# Tuning a nanobody against a bacterial thioesterase domain-containing protein

Target, a bacterial thioesterase domain-containing protein: MTRHDATRINAPRPPPRRIWKQPSDLHTIAILAQGTLGEHLGIRFTEIGPDFLRASMPVDVRTRQPFGRLHGGASCALTEEIASMASWLCLSDPDQEAAVGIQISANHLRGKESGEVTATARPLHLGRSTHVWDVQIEDENQRPLCVARLTLAIIRQASVADTLSDIRPPP

Starting nanobody, numbered sequentially along the chain: QVQLVESGGGLVQPGGRLRLSCAASGFKNDIDAMQWYRQSPGTERELVAAIIIKDGKTDYGDSVKGRFTISRDNAKTTVYLEMNSLKPEDTATYYCSALQKPKFYWGRGTQVTVSS

This is the structural model for those sequences.
């Protein structure tokens, strides 16, 4: 093995490229989340990195299952919330495009009885018609509680502009 | 039909003050929130201030806390940005935005230049 090969093996990863196309700030995201399921569950967005989104969710009466541990369904709701918001931030034209969840899978690996969990969404695929997100849900010690995946279809909404173009042809 | 019209930009010395206004018109339904964003050439647009129209709750970007104040008129159709203790770093185009969930509307922007 040469010095160049050893250097490449141990070289720091290049900085991640920014994936967000919408103005990305936690205040705007929080406003968008008002009056939604995520708000009722206590989900809060906590960090926006260049290629990831992070949110917390409490483990309390809102999110517990009957035996006092975090409900698997609440973890799925957290997955849906964080990945759908991340997809929206990646849209080129949210006036004419919508990201719609079409498949979720989750493996619930460990229980948690109190405190908070943290979800991190990272992209697996950001295509023109499909987004796929990997979502890891962890405890305060970064121990995995749930590993999940959300697939969204990117659909083009019929717009008022398209309708008006049909009745007012261009010159 | 929907319009956001910014005004009040201009040239001001460091330490100076400006008041920006944004008049919203043509909205058929209530606006959920209004915001000020700013952008300098070569940078990304950043949040300056936000106000939730119904209850008046405000929020600010870290770089302007304590110097800028967002407010609204009684008719809830105009928002203001009072900018005090202006610094050269505040030089930017300031954009008004209105959120009518899930859609954002944008004004054309008004220039603020802080220079000796």
């Amino acid at each position: 093995m040469t010095r160049h090969d050893a250097t490449r093996i141990n070289a720091p990863r290049p900085p991640p490229r920014r994936i967000w196309k919408q103005p990305s700030d936690l205040h705007t995201i929080a406003i968008l989340a008002q009056g939604t399921l995520g708000e009722h569950l206590g989900i809060r967005f906590t960090e926006i990195g260049p290629d990831f989104l992070r949110a917390s969710m409490p483990v309390d009466v809102r999110t517990r299952q009957p035996f006092g541990r975090l409900h698997g369904g609440a973890s799925c709701a957290l997955t849906e919330e964080i990945a759908s918001m991340a997809s929206w931030l990646c849209l080129s034209d949210p006036d004419q495009e919508a990201a719609v969840g079409i498949q979720i899978s989750a493996n619930h690996l460990r229980g948690k009885e109190s405190g908070e969990v943290t979800a991190t969404a990272r992209p697996l695929h950001l295509g023109r018609s499909t987004h796929v997100w990997d979502v890891q849900i962890e405890d305060e010690n970064q121990r995995p509680l749930c590993v999940a995946r959300l697939t969204l279809a990117i659909i083009r909404q019929a717009s008022v502009a398209d309708t008006l173009s049909d009745i007012r042809p261009p010159p | 039909q929907v319009q956001l019209v910014e005004s009040g930009g201009g040239l001001v010395q460091p330490g100076g003050r400006l008041r920006l206004s944004c008049a919203a018109s043509g909205f058929k339904n209530d606006i959920d929130a209004m915001q000020w964003y700013r952008q300098s050439p070569g940078t990304e647009r950043e949040l300056v201030a936000a106000i939730i129209i119904k209850d008046g709750k405000t929020d600010y970007g870290d770089s302007v806390k304590g110097r800028f104040t967002i407010s609204r008129d009684n008719a809830k159709t105009t928002v203001y940005l009072e900018m005090n203790s202006l610094k050269p770093e505040d030089t930017a185009t300031y954009y008004c935005s209105a959120l009518q969930k899930p859609k954002f509307y944008w004004g054309r922007g008004t220039q603020v230049t802080v220079s000796s």

All the structures and outcomes here are computed, and none comes from an experiment.

## CDR2 beside the target's Gln34 and His27

The binder's Ile52 only grazes the target's Gln34. Does I52S improve predicted binding?

Prediction: No, binding stays about the same. The pose shifts, and Ser52 still just brushes Gln34. So marginal a contact probably gives the greasy side chain little advantage over a small polar one. The starting design remains the current lead.

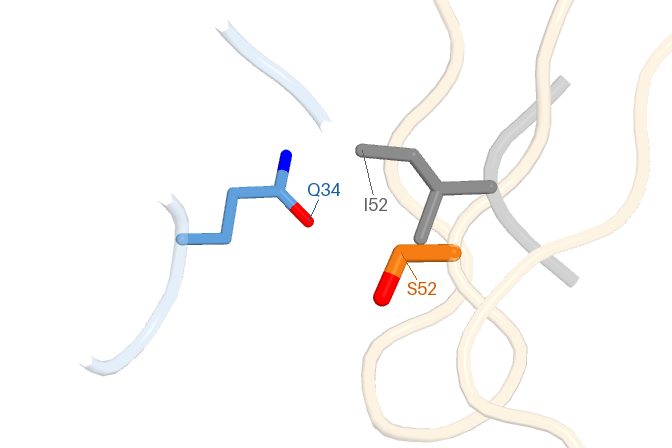
I52S beside the target's Gln34, with the old side chain in gray, the new one in orange and target residues in blue. These views use one predicted model apiece and draw its polar contacts as dashes; only those that persist from model to model count as bonds in the text.

The binder's Asp59 packs against and hydrogen-bonds to the target's His27, while its Pro102, in CDR3, skims the target's Leu32 and Trp88. How would D59E/P102G change the interaction?

Prediction: It likely wouldn't change it, so the lead stays. Glu59 preserves both the acid group and the His27 contacts, and Gly102 is as peripheral as the proline. In a shifted pose, the binder's Ile52 settles against the target's Gln34, while its Lys101 lets go of Leu32 and the Gln34 backbone. These changes may offset each other.

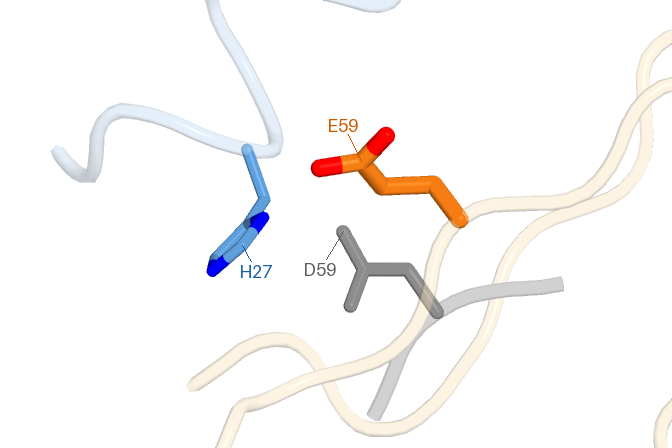
D59E next to the target's His27.

## CDR3 around Leu32

The binder's Phe104 lies against Thr28, Leu32 and Trp88, all in target helices. Suppose F104G were introduced: what would happen to binding?

Prediction: It would probably weaken. Gly104 hardly reaches the target's Gln22 and Trp88. The binder's Gln35 and Glu44 find new contacts, but these apparently cannot make up for deleting the side chain and loosening the loop's backbone. Phe104 stays.

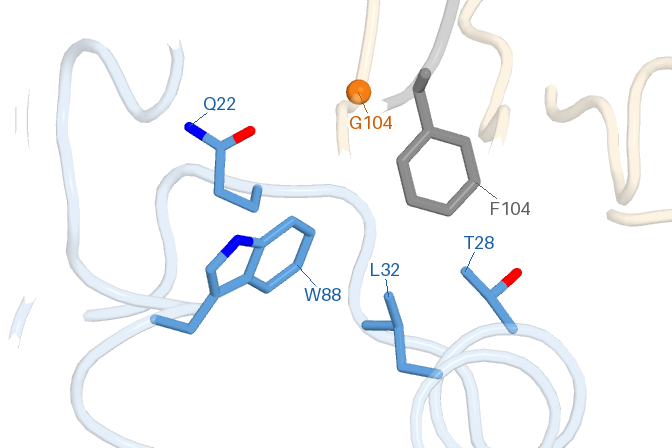
F104G with the target's Gln22, Thr28, Leu32 and Trp88.

The binder's Lys101 rests on the target's Leu32 and hydrogen-bonds to its Gln34 backbone. What would K101H do to complex formation?

Prediction: Complex formation is disfavored, and the mutation is dropped. His101 keeps the Leu32 packing but loses the hydrogen bond, plausibly because it lacks lysine's reach. That may not be the whole explanation, since D59E/P102G loses the same bond at no apparent cost.

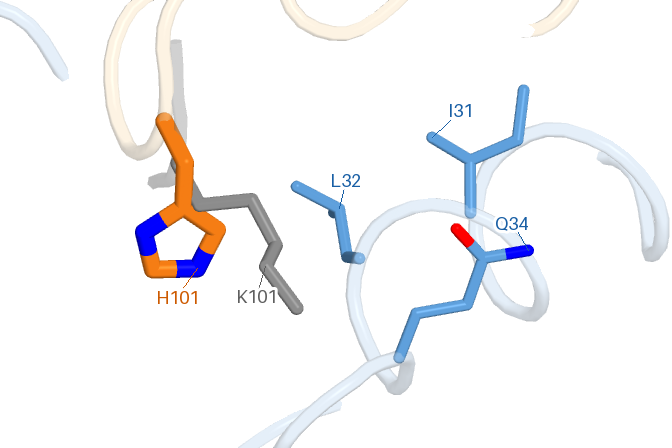
K101H near the target's Ile31, Leu32 and Gln34.

## The helix carrying His27 and Ile31

The binder's Ala50, in CDR2, makes no lasting contact with the target. Would A50S be expected to hold the target more firmly than the current lead does?

Prediction: No, about as firmly. Ser50 finds no steady partner either, so its hydroxyl seems to add nothing in this setting. The lead is unchanged.

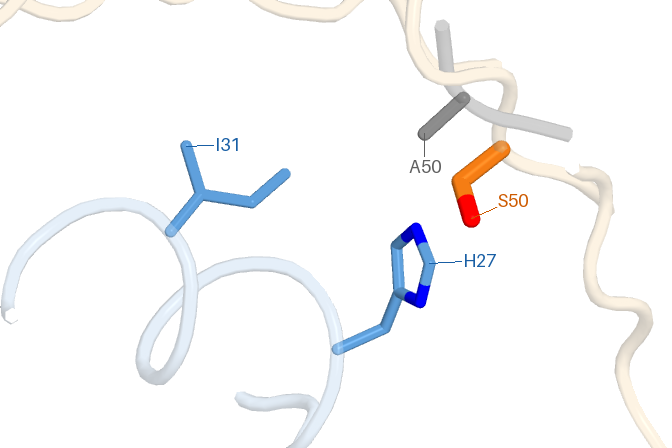
A50S with the target's His27 and Ile31.

Back at the binder's Asp59, which packs on and hydrogen-bonds to the target's His27, assume D59H were introduced. Is binding predicted to drop?

Prediction: No, it rises, and this mutant becomes the current lead. The pose shifts, and His59 packs on His27 without the hydrogen bond. An imidazole ring may make a better surface against another histidine than either acid does, though the contacts alone don't establish that.

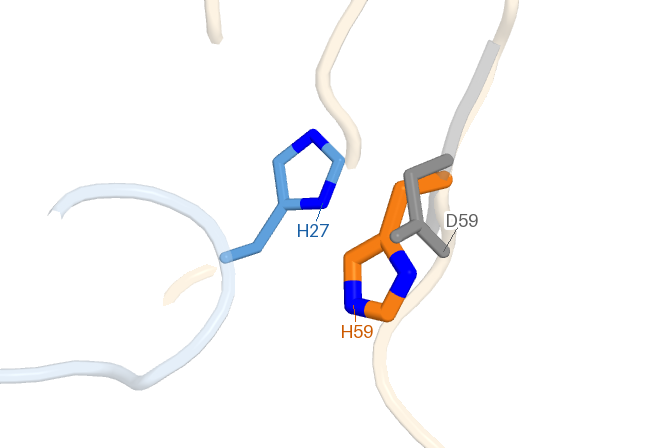
D59H beside the target's His27.

The binder's Ala33, in CDR1, sits against the target's Ile31, and its Ala50 now grazes His27. Does A33Y/A50L make for better predicted binding?

Prediction: No, it binds far worse, and both alanines stay. The mutant has no reliable modelled pose, so there are no new contacts to read. The larger side chains may crowd the target helix, but either or both could be responsible.

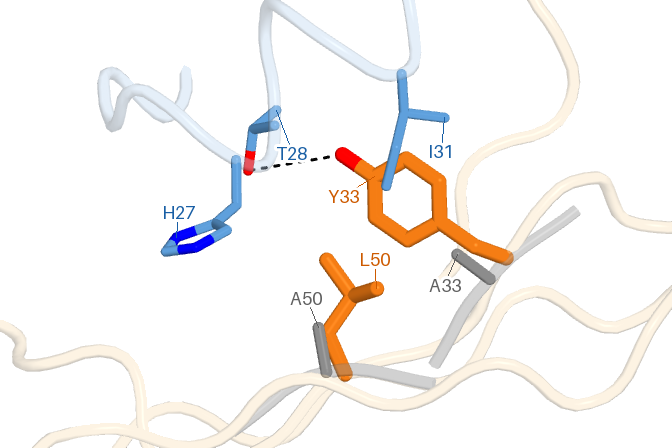
A33Y/A50L near the target's His27, Thr28 and Ile31.

The binder's Ile52 lightly touches the target's Ile31 and Gln34, while its Leu99, in CDR3, packs on Ile31 and Leu32. How would I52V/L99N change the interaction?

Prediction: It would weaken it, so neither mutation is kept. Val52 makes no steady contact, and Asn99 retains only Ile31. As the pose moves, the binder's Phe104 trades the target's Pro23 for Leu32, and its Lys103 loses a salt bridge to the target's Asp95. A polar amide on a hydrophobic patch is a plausible cause, though the paired mutation prevents a clean verdict.

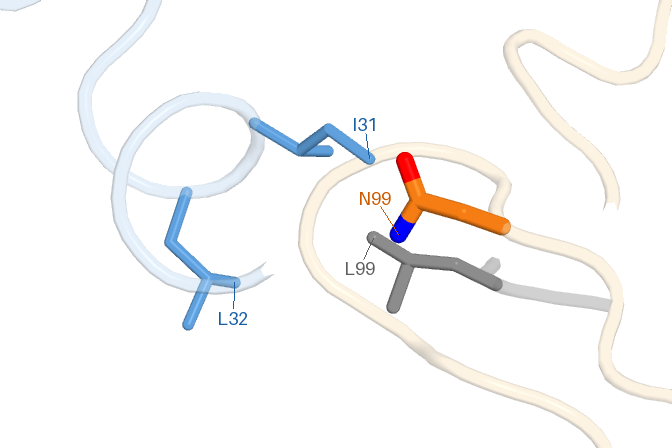
L99N with the target's Ile31 and Leu32.

## The edge of CDR1

The binder's Asp30 has no regular partner on the target. Suppose D30S were introduced: what would happen to binding?

Prediction: Probably little change at all, and the lead stands. Ser30 also stays clear of the target. Elsewhere, the binder's Glu44 loses its packing and salt bridge with the target's Arg18, which suggests that this pairing is not essential.

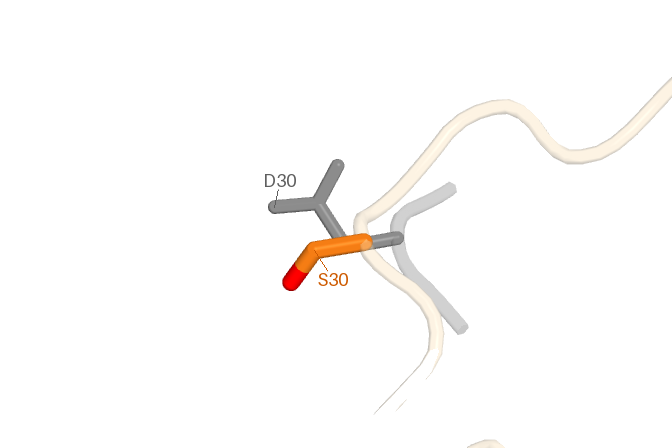
D30S, with no target residue close enough to be drawn.

## CDR3 around Trp88 and Asp95

The binder's Pro102 leans on the target's Trp88, and its Phe104 now covers Pro23, Thr28 and Trp88. What would P102I/F104N do to complex formation?

Prediction: Complex formation is strongly disfavored, and the pair is discarded. No trustworthy pose emerges. Replacing a rigid proline and a large ring together may unsettle the loop, but there are no contacts to confirm it.

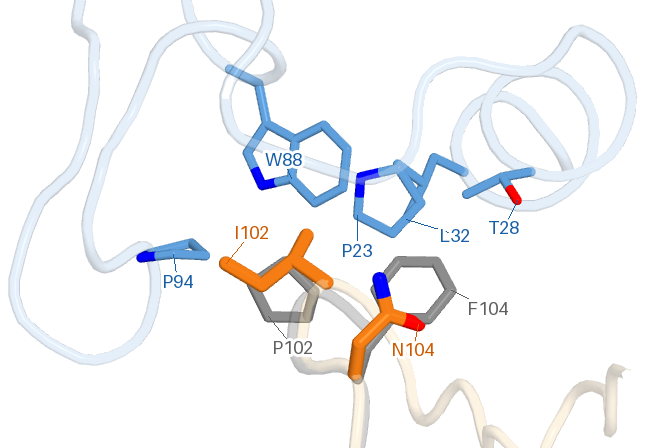
P102I/F104N among the target's Pro23, Thr28, Leu32, Trp88 and Pro94.

Take the same binder residues, Pro102 on the target's Trp88 and Phe104 on its Pro23, Thr28 and Trp88. Is P102M/F104L expected to hold the target more firmly than the current lead does?

Prediction: No, less firmly, so the lead is unchanged. Met102 packs on Trp88 and hydrogen-bonds to it through the binder's backbone, while Leu104 keeps Pro23 and Trp88 but misses Thr28. The pose shifts, and the binder's Lys101 loses its hold on the target's Leu32 and Gln34. Hydrophobic side chains alone seem insufficient to seat this loop well.

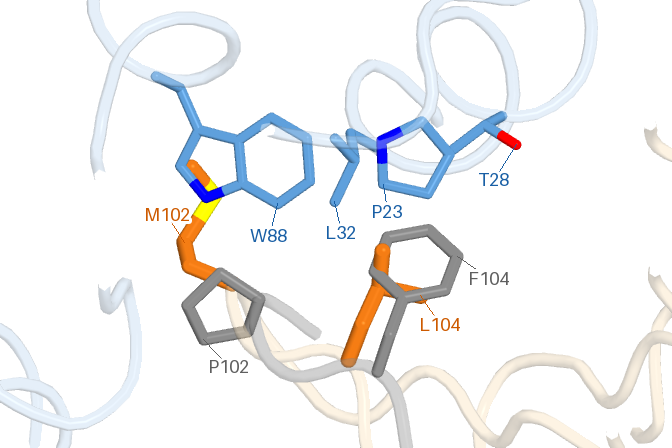
P102M/F104L with the target's Pro23, Thr28, Leu32 and Trp88.

The binder's Lys103 packs against the target's Asp95 and forms a salt bridge with it. Assuming K103R were introduced, is binding predicted to drop?

Prediction: No, it stays level, and Lys103 is retained. Arg103 reproduces the packing and the salt bridge, and the binder's Phe104 picks up the target's Leu32. Either positive side chain appears to suit this aspartate.

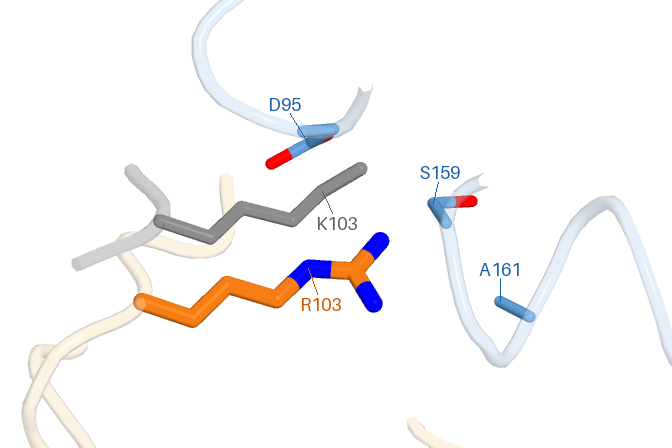
K103R near the target's Asp95, Ser159 and Ala161.

The binder's Ala50 just brushes the target's His27, and its Phe104 packs on Pro23, Thr28 and Trp88. Does A50S/F104E improve predicted binding?

Prediction: Yes, binding goes up, and both mutations enter the current lead. Ser50 now packs on His27 and hydrogen-bonds to it, and the binder's Gln35 gains a hydrogen bond to the target's Thr28. Glu104 only skims Thr28 and Trp88.

The new polar contacts may outweigh the lost aromatic packing. Still, A50S alone was neutral before His59 arrived, and F104E is untested alone, so neither can claim the credit.

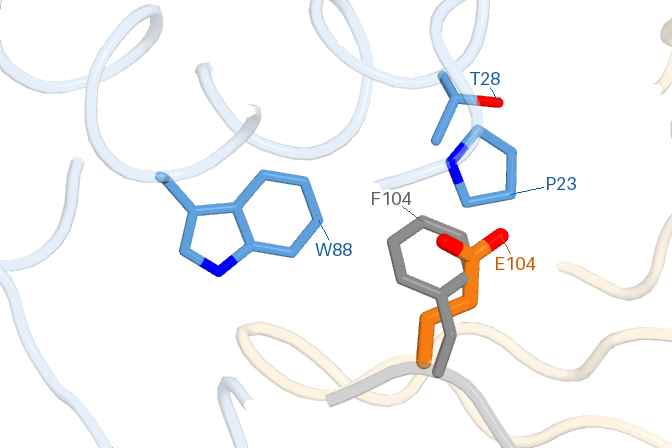
F104E with the target's Pro23, Thr28 and Trp88.

The binder's Glu104 makes only glancing contact with the target's Thr28 and Trp88. How would E104R change the interaction?

Prediction: It would strengthen it greatly, making this mutant the current lead. Arg104 hydrogen-bonds to the target's Gln22, packs on Trp88 and Pro94, and forms backbone-to-backbone hydrogen bonds with Pro94 and Asp95. In the shifted pose, the binder's Ala33 gains packing on the target's Ile31 as its Lys101 leaves that residue, and its Tyr37 and Arg45 settle on the target's Pro23.

Arginine probably suits this mixed site because its long stem can lie along nonpolar rings while its tip donates hydrogen bonds.

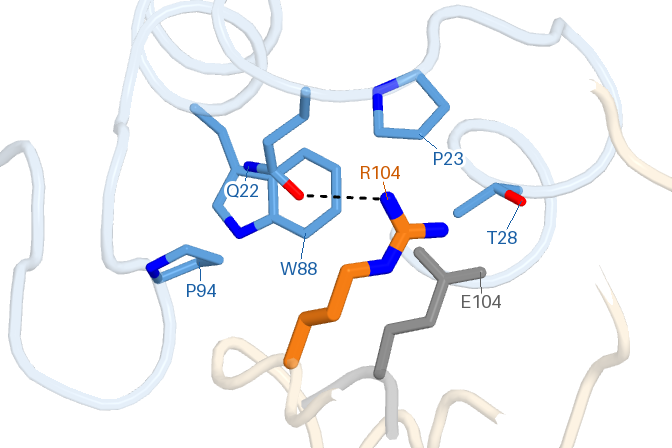
E104R among the target's Gln22, Pro23, Thr28, Trp88 and Pro94.

## CDR3 between Ile31 and Trp88

The binder's Leu99 now nestles against the target's Thr28, Ile31 and Trp88. Suppose L99F were introduced: what would happen to binding?

Prediction: It would probably weaken, so Leu99 stays. Phe99 keeps those partners and adds Leu32, and the binder's Lys101 regains Ile31. However, the binder's Arg104 stops packing on the target's Trp88 and Pro94. The bigger ring may win its extra contact at the expense of a more valuable neighbor.

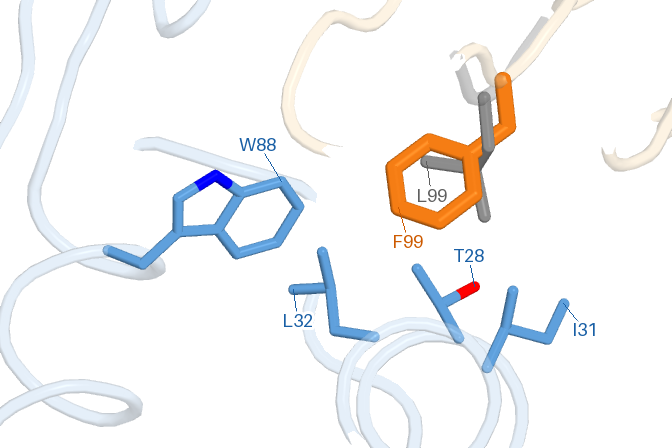
L99F with the target's Thr28, Ile31, Leu32 and Trp88.

With the binder's Leu99 on the target's Thr28, Ile31 and Trp88, and its Pro102 backbone hydrogen-bonded to Trp88, what would L99I/P102K do to complex formation?

Prediction: Complex formation is strongly disfavored, and the lead holds. Ile99 keeps only Ile31, and Lys102 loses the hydrogen bond, merely grazing the target's Leu32, Gln34, Thr36 and Trp88. The binder's Lys101 comes away from Leu32 and Gln34, and its Arg104 from Pro94. Isoleucine's earlier branch, the loss of proline's rigidity, or both may disturb the loop.

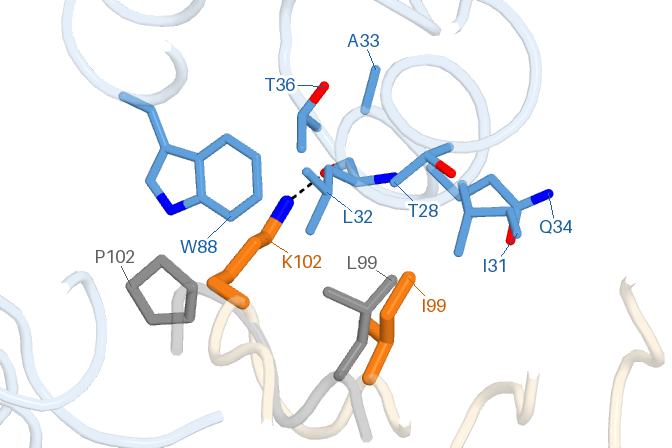
L99I/P102K near the target's Thr28, Ile31, Leu32, Gln34 and Trp88.

## The whole interface

The best design carries A50S/D59H/F104R relative to the start. It is predicted to bind far better, and its modelled interface is a confident one.

Final nanobody: QVQLVESGGGLVQPGGRLRLSCAASGFKNDIDAMQWYRQSPGTERELVASIIIKDGKTHYGDSVKGRFTISRDNAKTTVYLEMNSLKPEDTATYYCSALQKPKRYWGRGTQVTVSS

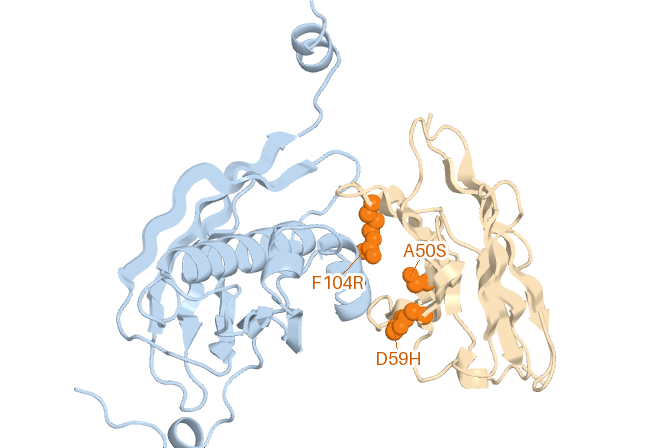
The final complex, with the target in pale blue, the binder in pale orange and side chains that differ from the start as orange spheres.

The predictions favor a binder that covers the target helix from His27 to Leu32 and reaches across Trp88 to the loop at Pro94 and Asp95. The clearest preference is for arginine at binder position 104, combining packing with hydrogen bonding. Nearby, they favor leucine at 99 for the hydrophobic patch, lysine at 101 to reach the target's Gln34 backbone, and lysine or arginine at 103 beside its Asp95. Proline is the cautious choice at 102, though it was never changed alone.

Facing the target's His27, the favored design has histidine at binder position 59 and a small hydroxyl-bearing serine at 50. The binder's Gln35 and Tyr37 hydrogen-bond to the target's Thr28, while framework residues Tyr37, Arg45 and Trp106 pack on its Pro23. Binder positions 30 and 52 tolerate serine, with no predicted gain.

The predictions argue against enlarging binder positions 33 and 50 together, stripping 104 to glycine, putting histidine at 101, or placing phenylalanine at 99, where extra packing comes with a looser fit for Arg104.